# Mutating a minibinder along a shared beta strand

A tyrosine sits midway along a beta strand of a bacterial FeS cluster biogenesis domain-containing protein, offering a partner both backbone hydrogen bonds and an aromatic ring. That protein is the target of an 87-residue minibinder. Every structure and outcome here is computed, so treat them as a model's plausible guesses rather than measurements.

Target sequence: MSATTVPTVAINLSANAAEEVKKFMSDEEGLPETAGLRVRVIPGGCSGFQYSLNIEEESRQGDYIMDEHGVRLFIDMFSAQYLNGVVIDYVTNVMGSGFTFTNPNATGSCGCGSSFTA

Starting binder: DEPWRLDERRVMPIRVYELEGGERVYDVNVMFAARSGKRRYFMVFVFFRPEADYAGLSEEEIIAEILREARARAERILEELNREAAQ

Backbone model:
Amino acid sequence: MSATTVPTVAINLSANAAEEVKKFMSDEEGLPETAGLRVRVIPGGCSGFQYSLNIEEESRQGDYIMDEHGVRLFIDMFSAQYLNGVVIDYVTNVMGSGFTFTNPNATGSCGCGSSFTA
Amino acid sequence: DEPWRLDERRVMPIRVYELEGGERVYDVNVMFAARSGKRRYFMVFVFFRPEADYAGLSEEEIIAEILREARARAERILEELNREAAQ
Repeated sequence: MSATTVPTVAINLSANAAEEVKKFMSDEEGLPETAGLRVRVIPGGCSGFQYSLNIEEESRQGDYIMDEHGVRLFIDMFSAQYLNGVVIDYVTNVMGSGFTFTNPNATGSCGCGSSFTA
Repeated sequence: DEPWRLDERRVMPIRVYELEGGERVYDVNVMFAARSGKRRYFMVFVFFRPEADYAGLSEEEIIAEILREARARAERILEELNREAAQ
């Protein structure tokens, strides 16, 4: 067991989001047991964040690897800088269902959101 | 392998906040889902845009502009994914 597992990203994948990811993974045929959810921050210059999620069959060199509610997460080194404290949830409401990304360090005021420009 | 294509757009309820000093800011969250066969790719855009950036536009026009920007960005990301997959 390597002691180098310590650099973790304080990202949170909610139980709801994990269940939804597991459903998507079960729909893909031939996924190896090494598969996981790739989480990326896509750089942008417009006072906002862009995130992506997809299933990958294995980690890539240099990934941060972690497990949340039975879902393995792969996070590249560049994205990790922007994901600390982020919560990924899956919400269902009258407007429909979808993944959301929120940063709990942002208060109820708008100021905290703008401090995370990529 | 099939090309990645946009499959779905989901706009979360849009919020308007007031900053310290009284400036209004639009908080727009939109997800695009893309598909390549059975594979999925989700893109979530979180925009935090001051109303002042859109002087002269109605709320409806501001929201439409933000969503057009999001779609254009999503399409560019898919073009890049498809370009990489073709290599």

The binder's third strand runs beside the target's, with F42, V44 and V46 making backbone hydrogen bonds to target L53, Y51 and F49. Each round mutates the current lead, initially this design, and mutations carry forward only where stated. Residues belong to the binder unless labelled as the target's.

## Round 1: Y to L at position 17, L to D at 19, V to A at 25, F to S at 42

These mutations are predicted to impair binding greatly. S42 keeps the backbone bond but loses the ring's packing against target F24, L53 and F99. The other three positions make no steady target contact, so uncovering this hydrophobic patch is the likeliest cause, though it is not tested alone.

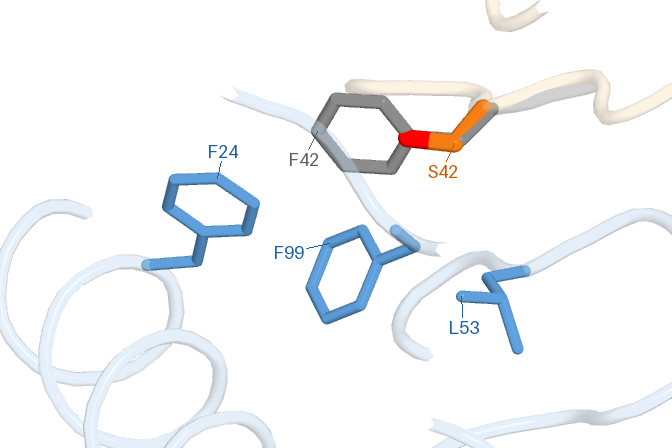
F to S at position 42, with the old side chain gray, the new one orange, and target F24, L53 and F99 blue. The close-ups each come from a single predicted structure, whose polar contacts are dashed; the text follows the consensus of the predictions, so the two can differ.

## Round 2: R to K at position 10, V to A at 44, R to P at 49, R to F at 73

The calculation strongly disfavors this set and cannot place the binder reliably. Previously, V44 rested against target F101, while R10 and R49 hydrogen-bonded to the target's backbone. Alanine offers less packing surface and proline can disrupt a strand, but neither can be singled out.

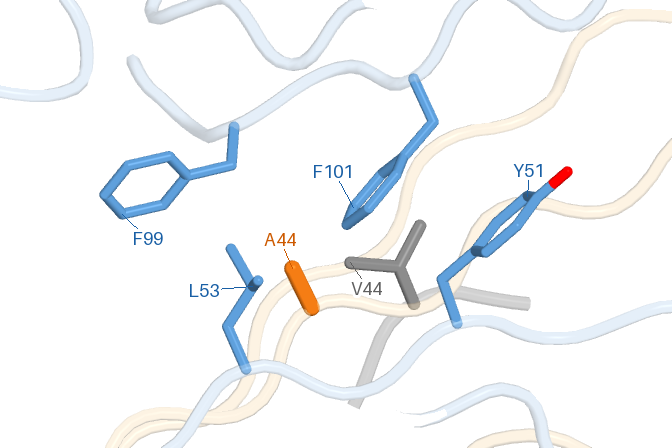
V to A at position 44, with target Y51, L53, F99 and F101.

## Round 3: P to I at position 13

This mutation is expected to help, and it joins the current lead. In the first strand, proline only grazed target N93, whereas isoleucine nestles against target V91. The binder shifts, bringing V11 against target G96, S97 and G98 while R10 and M12 lose contacts. A branched hydrophobic residue plausibly suits both the strand and the valine opposite.

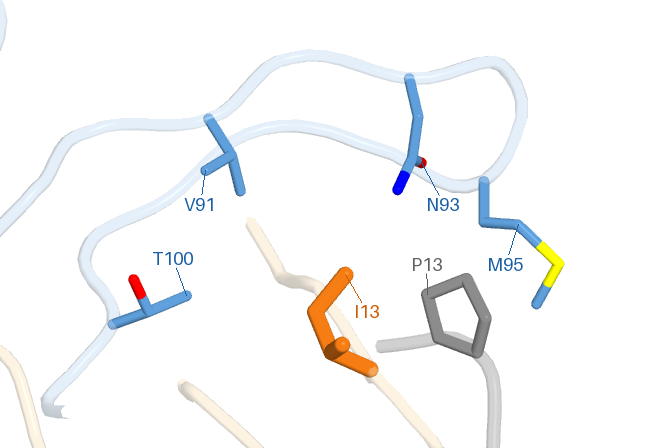
P to I at position 13, with target V91, N93, M95 and T100.

## Round 4: R to P at position 10, I to P at 13, F to Y at 45, R to Y at 49

This combination is expected to hurt badly. Position 13 trades target V91 for T100, and Y49 loses arginine's hydrogen bonds to the backbone of target C46 and S47, although Y45 gains one to target Q50. Two prolines may distort the first strand.

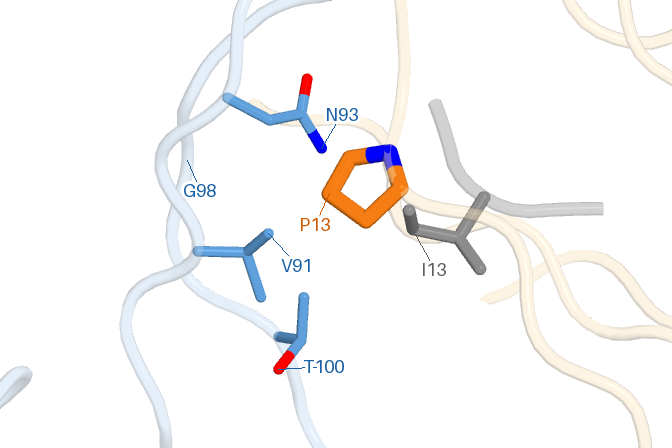
I to P at position 13, with target V91, N93, G98 and T100.

## Round 5: V to L at position 11, R to M at 39, V to L at 44, R to T at 49

Predicted binding suffers greatly. L11 keeps valine's contacts, but L44 loses the backbone bond to target Y51 and the contact with target F99. M39 and T49 only brush the target. Leucine may fit poorly where the strands pair, though the lost arginines could also matter.

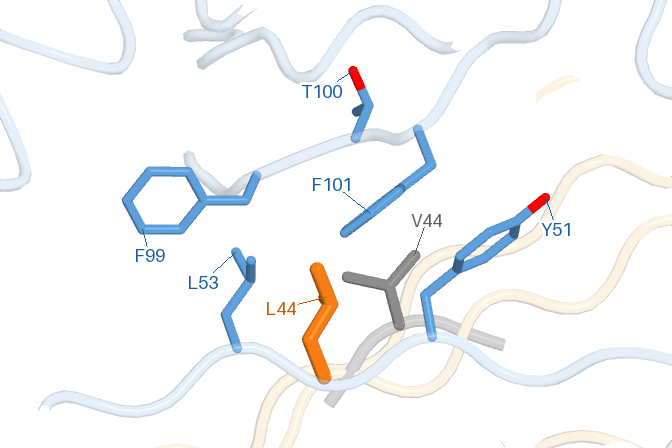
V to L at position 44, with target Y51, L53, F99, T100 and F101.

## Round 6: R to K at position 73

The swap is disfavored by the calculation. From the binder's helix, arginine hydrogen-bonded to the backbone of target S47, while lysine merely skims target S47 and Q50. Both are positive, so arginine's reach and bonding geometry probably make the difference.

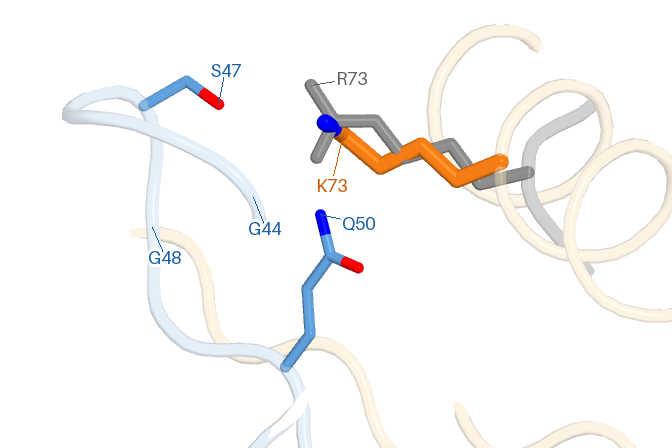
R to K at position 73, with target G44, S47, G48 and Q50.

## Round 7: R to A at position 10, R to G at 40, Y to F at 41, E to L at 69

Together these are predicted to impair binding severely. G40 has no side chain to lay against target F24, and F41, lacking a hydroxyl, loses the hydrogen bond to target S52. Positions 10 and 69 give up only faint contacts, suggesting that the third strand bears the damage.

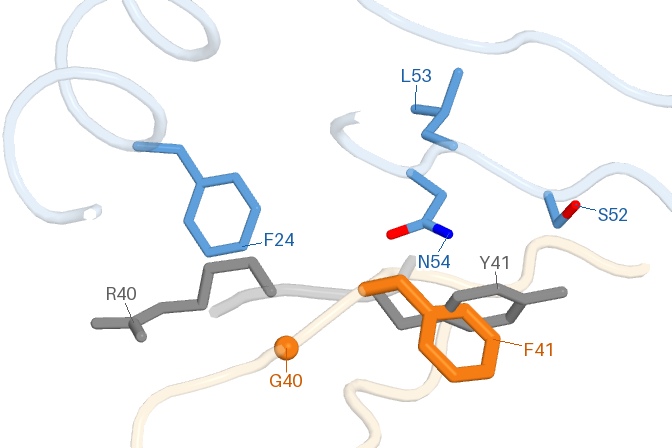
Y to F at position 41 and R to G at 40, with target F24, S52, L53 and N54.

## Round 8: R to H at position 10, K to H at 38, V to N at 46, E to S at 69

This set is heavily disfavored by the calculation. H38 loosens its contact with target D27, while N46 keeps valine's contacts with target F49 and Y51. The contacts hardly explain so large a drop, though burying a polar amide beside the tyrosine could be costly.

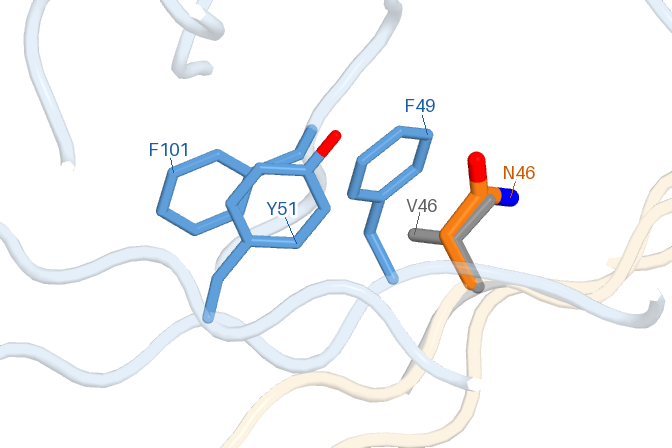
V to N at position 46, with target F49, Y51 and F101.

## Round 9: L to D at position 19, V to I at 25, N to Q at 29, M to I at 43

These four are predicted to improve binding, and all enter the current lead. In the second strand, the longer Q29 keeps asparagine's contact with target T100 and its hydrogen bond to the backbone of target F101, and now also packs against that residue.

D19 and I25 make no steady target contact, and I43 makes only light ones. As the binder shifts, R10 and M12 gain contacts while V11 loses them. No single mutation can take the credit.

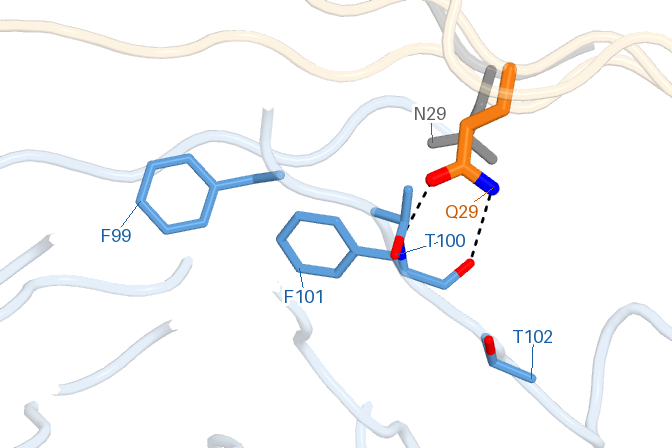
N to Q at position 29, with target F99, T100, F101 and T102.

## Round 10: P to R at position 50

Predicted binding is essentially unchanged, so proline stays. Neither residue engages the target steadily from this end of the third strand.

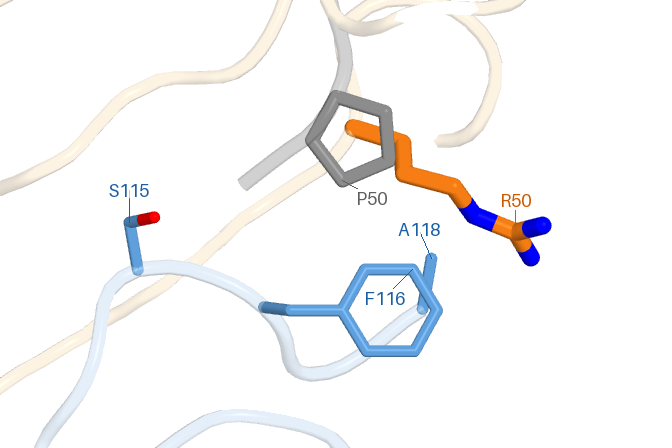
P to R at position 50, with target S115, F116 and A118.

## Round 11: R to K at position 10, V to I at 46, F to M at 48, I to N at 77

The combination is expected to hurt substantially. K10 lets go of target G96, and M48 loses the backbone bond to target S47 and the packing against target A106 and G108. New contacts from I46 to target F101 and from N77 to target Q50 apparently cannot compensate.

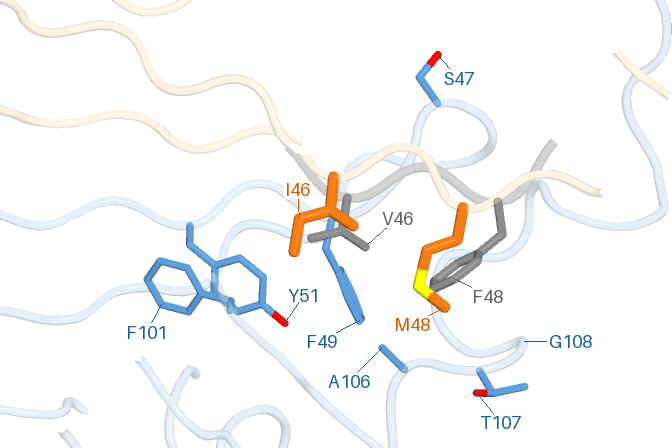
V to I at position 46 and F to M at 48, with target S47, F49, Y51, F101, A106, T107 and G108.

## Round 12: F to S at position 45

Serine is predicted to impair binding. It hydrogen-bonds to target Q50, where phenylalanine lay against that residue. A broad ring seems worth more here than a polar bond that must compete with water.

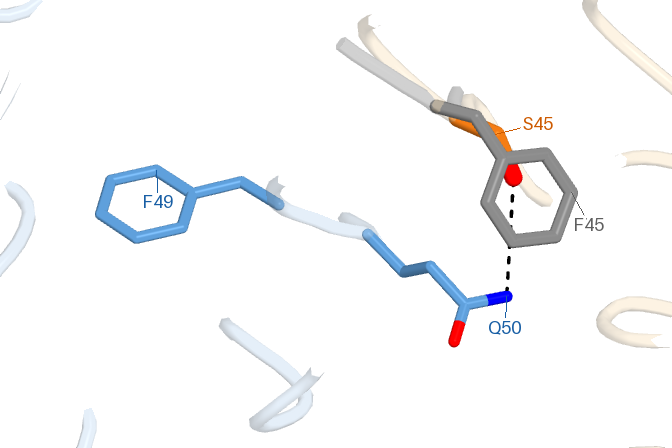
F to S at position 45, with target F49 and Q50.

## Round 13: F to Q at position 48

The calculation is indifferent, and F48 stays. Glutamine loses the backbone bond to target S47 and most of the ring's packing, but neighboring F47 and R49 pick up contacts with that serine, perhaps offsetting the loss. Removing this ring therefore may not explain round 11.

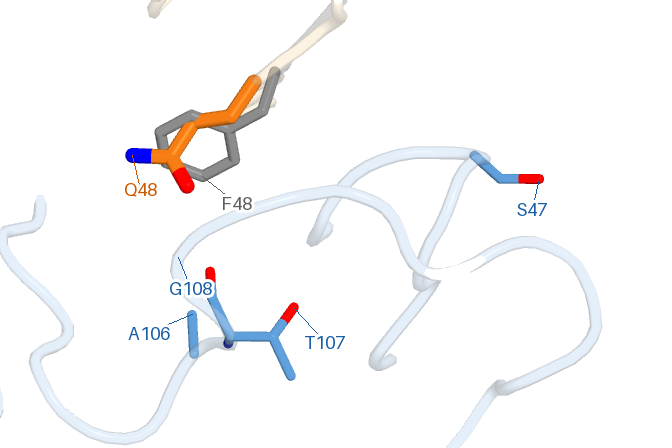
F to Q at position 48, with target S47, A106, T107 and G108.

## Round 14: F to V at position 42

Valine is expected to make little difference and is not adopted. It keeps the backbone bond and still reaches target F24, L53 and F99, suggesting that this patch does not require an aromatic ring.

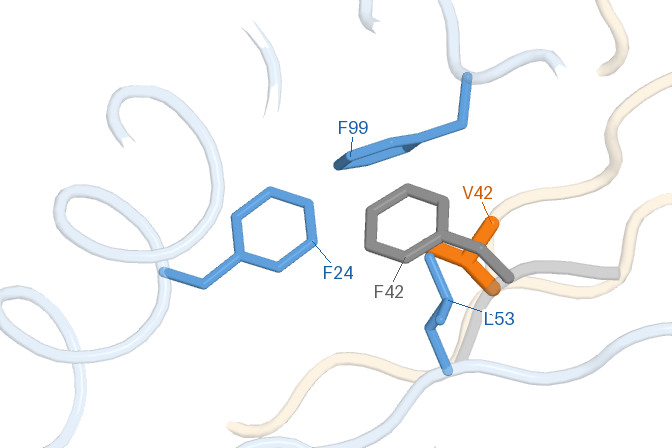
F to V at position 42, with target F24, L53 and F99.

## Round 15: R to N at position 10, R to I at 40, F to Y at 45, D to S at 53

The calculation disfavors this group. I40 and Y45 preserve packing against target F24 and Q50, respectively. However, N10 leaves target G96, and M12 loses target V91, S97 and G98, so a rearranged first strand may be responsible.

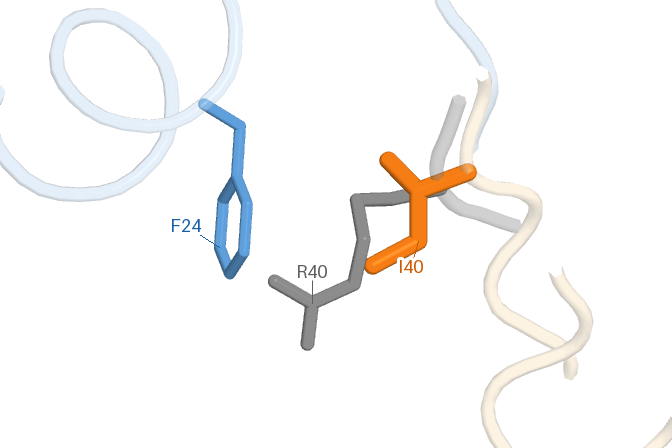
R to I at position 40, with target F24.

## Round 16: F to N at position 42

This single mutation is predicted to impair binding sharply. The binder shifts, and position 42 loses both its hydrophobic packing and its backbone bond to target L53, bonding to target E28 instead. Since the similarly sized valine is tolerated, polarity is the likely problem, which also fits serine in round 1.

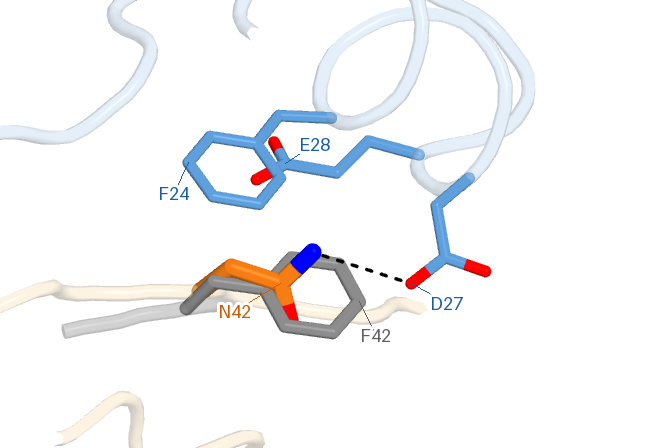
F to N at position 42, with the old binder laid onto the new pose beside target F24, D27 and E28.

## Round 17: M to N at position 31, Y to W at 41, V to W at 44, I to H at 77

These mutations are expected to hurt greatly, and no trustworthy binding arrangement emerges. Before, M31 covered target G98 and F99, Y41 bonded to target S52, and V44 met target F101. The tryptophans may crowd the paired strands while asparagine removes hydrophobic cover, but that remains conjecture.

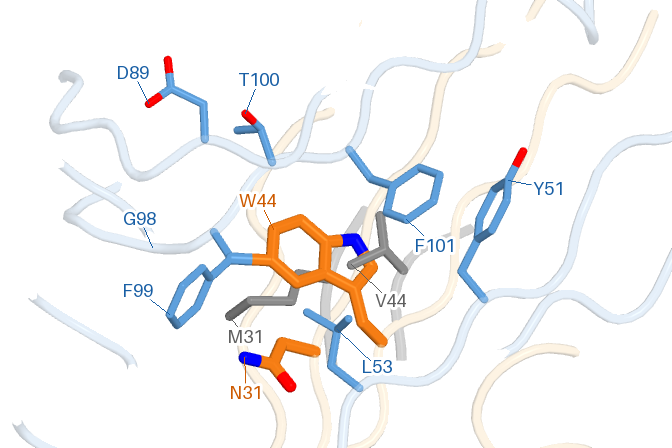
V to W at position 44 and M to N at 31, with target Y51, L53, D89, G98, F99, T100 and F101.

## Round 18: F to Y at position 42

Tyrosine is about neutral in the calculation, so F42 remains. It loses side-chain contact with target L53 but keeps the backbone bond and the packing against target F24 and F99. Its ring presumably supplies enough nonpolar surface despite the hydroxyl.

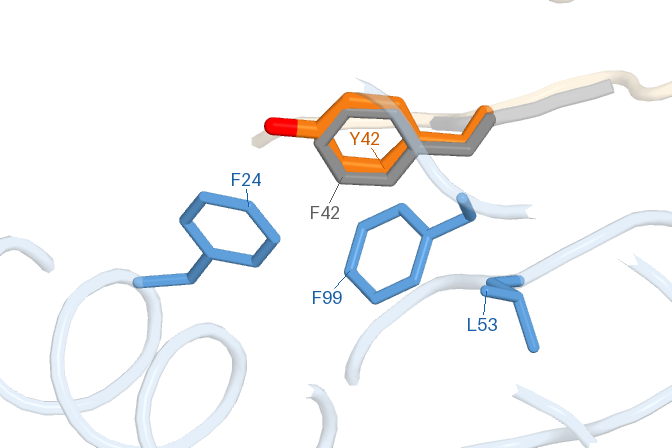
F to Y at position 42, with target F24, L53 and F99.

## The final design

The best design is the lead from round 9, which combines that round's four mutations with P to I at position 13. It is predicted to bind far better than the start, with a confidently modelled interface.

Final sequence: DEPWRLDERRVMIIRVYEDEGGERIYDVQVMFAARSGKRRYFIVFVFFRPEADYAGLSEEEIIAEILREARARAERILEELNREAAQ

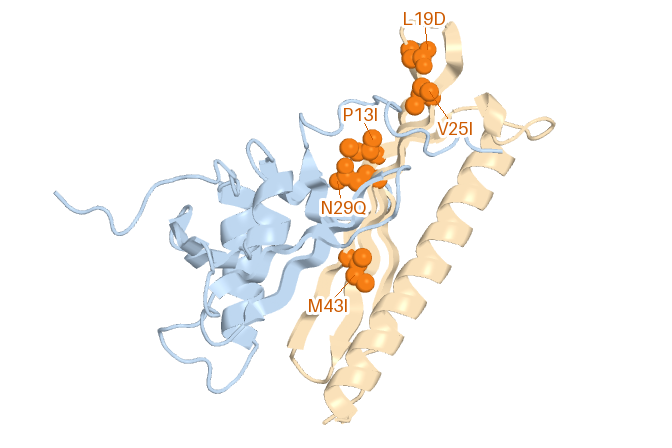
The whole final complex, with the target pale blue, the binder pale orange, and side chains that differ from the start as orange spheres.

## What this target wants

The predictions favor a binder strand paired with target F49, Y51 and L53. Position 42 needs nonpolar surface against target F24 and F99, which F, V and Y all supply. Valines at 44 and 46 and a hydrogen-bonding tyrosine at 41 look worth keeping, although their replacements appear only in groups. Single mutations support phenylalanine at 45 against target Q50 and arginine at 73, while positions 48 and 50 each tolerate a substitution.

Alongside that strand, the favored design covers target G98 through F101 with hydrophobic M12 and M31 and the hydrogen-bonding Q29, and it prefers isoleucine to proline at 13. The calculations argue against small polar residues at 42 and 45 and, less directly, against prolines in the first strand, a resized side chain at 44, or a polar one at 31 or 46.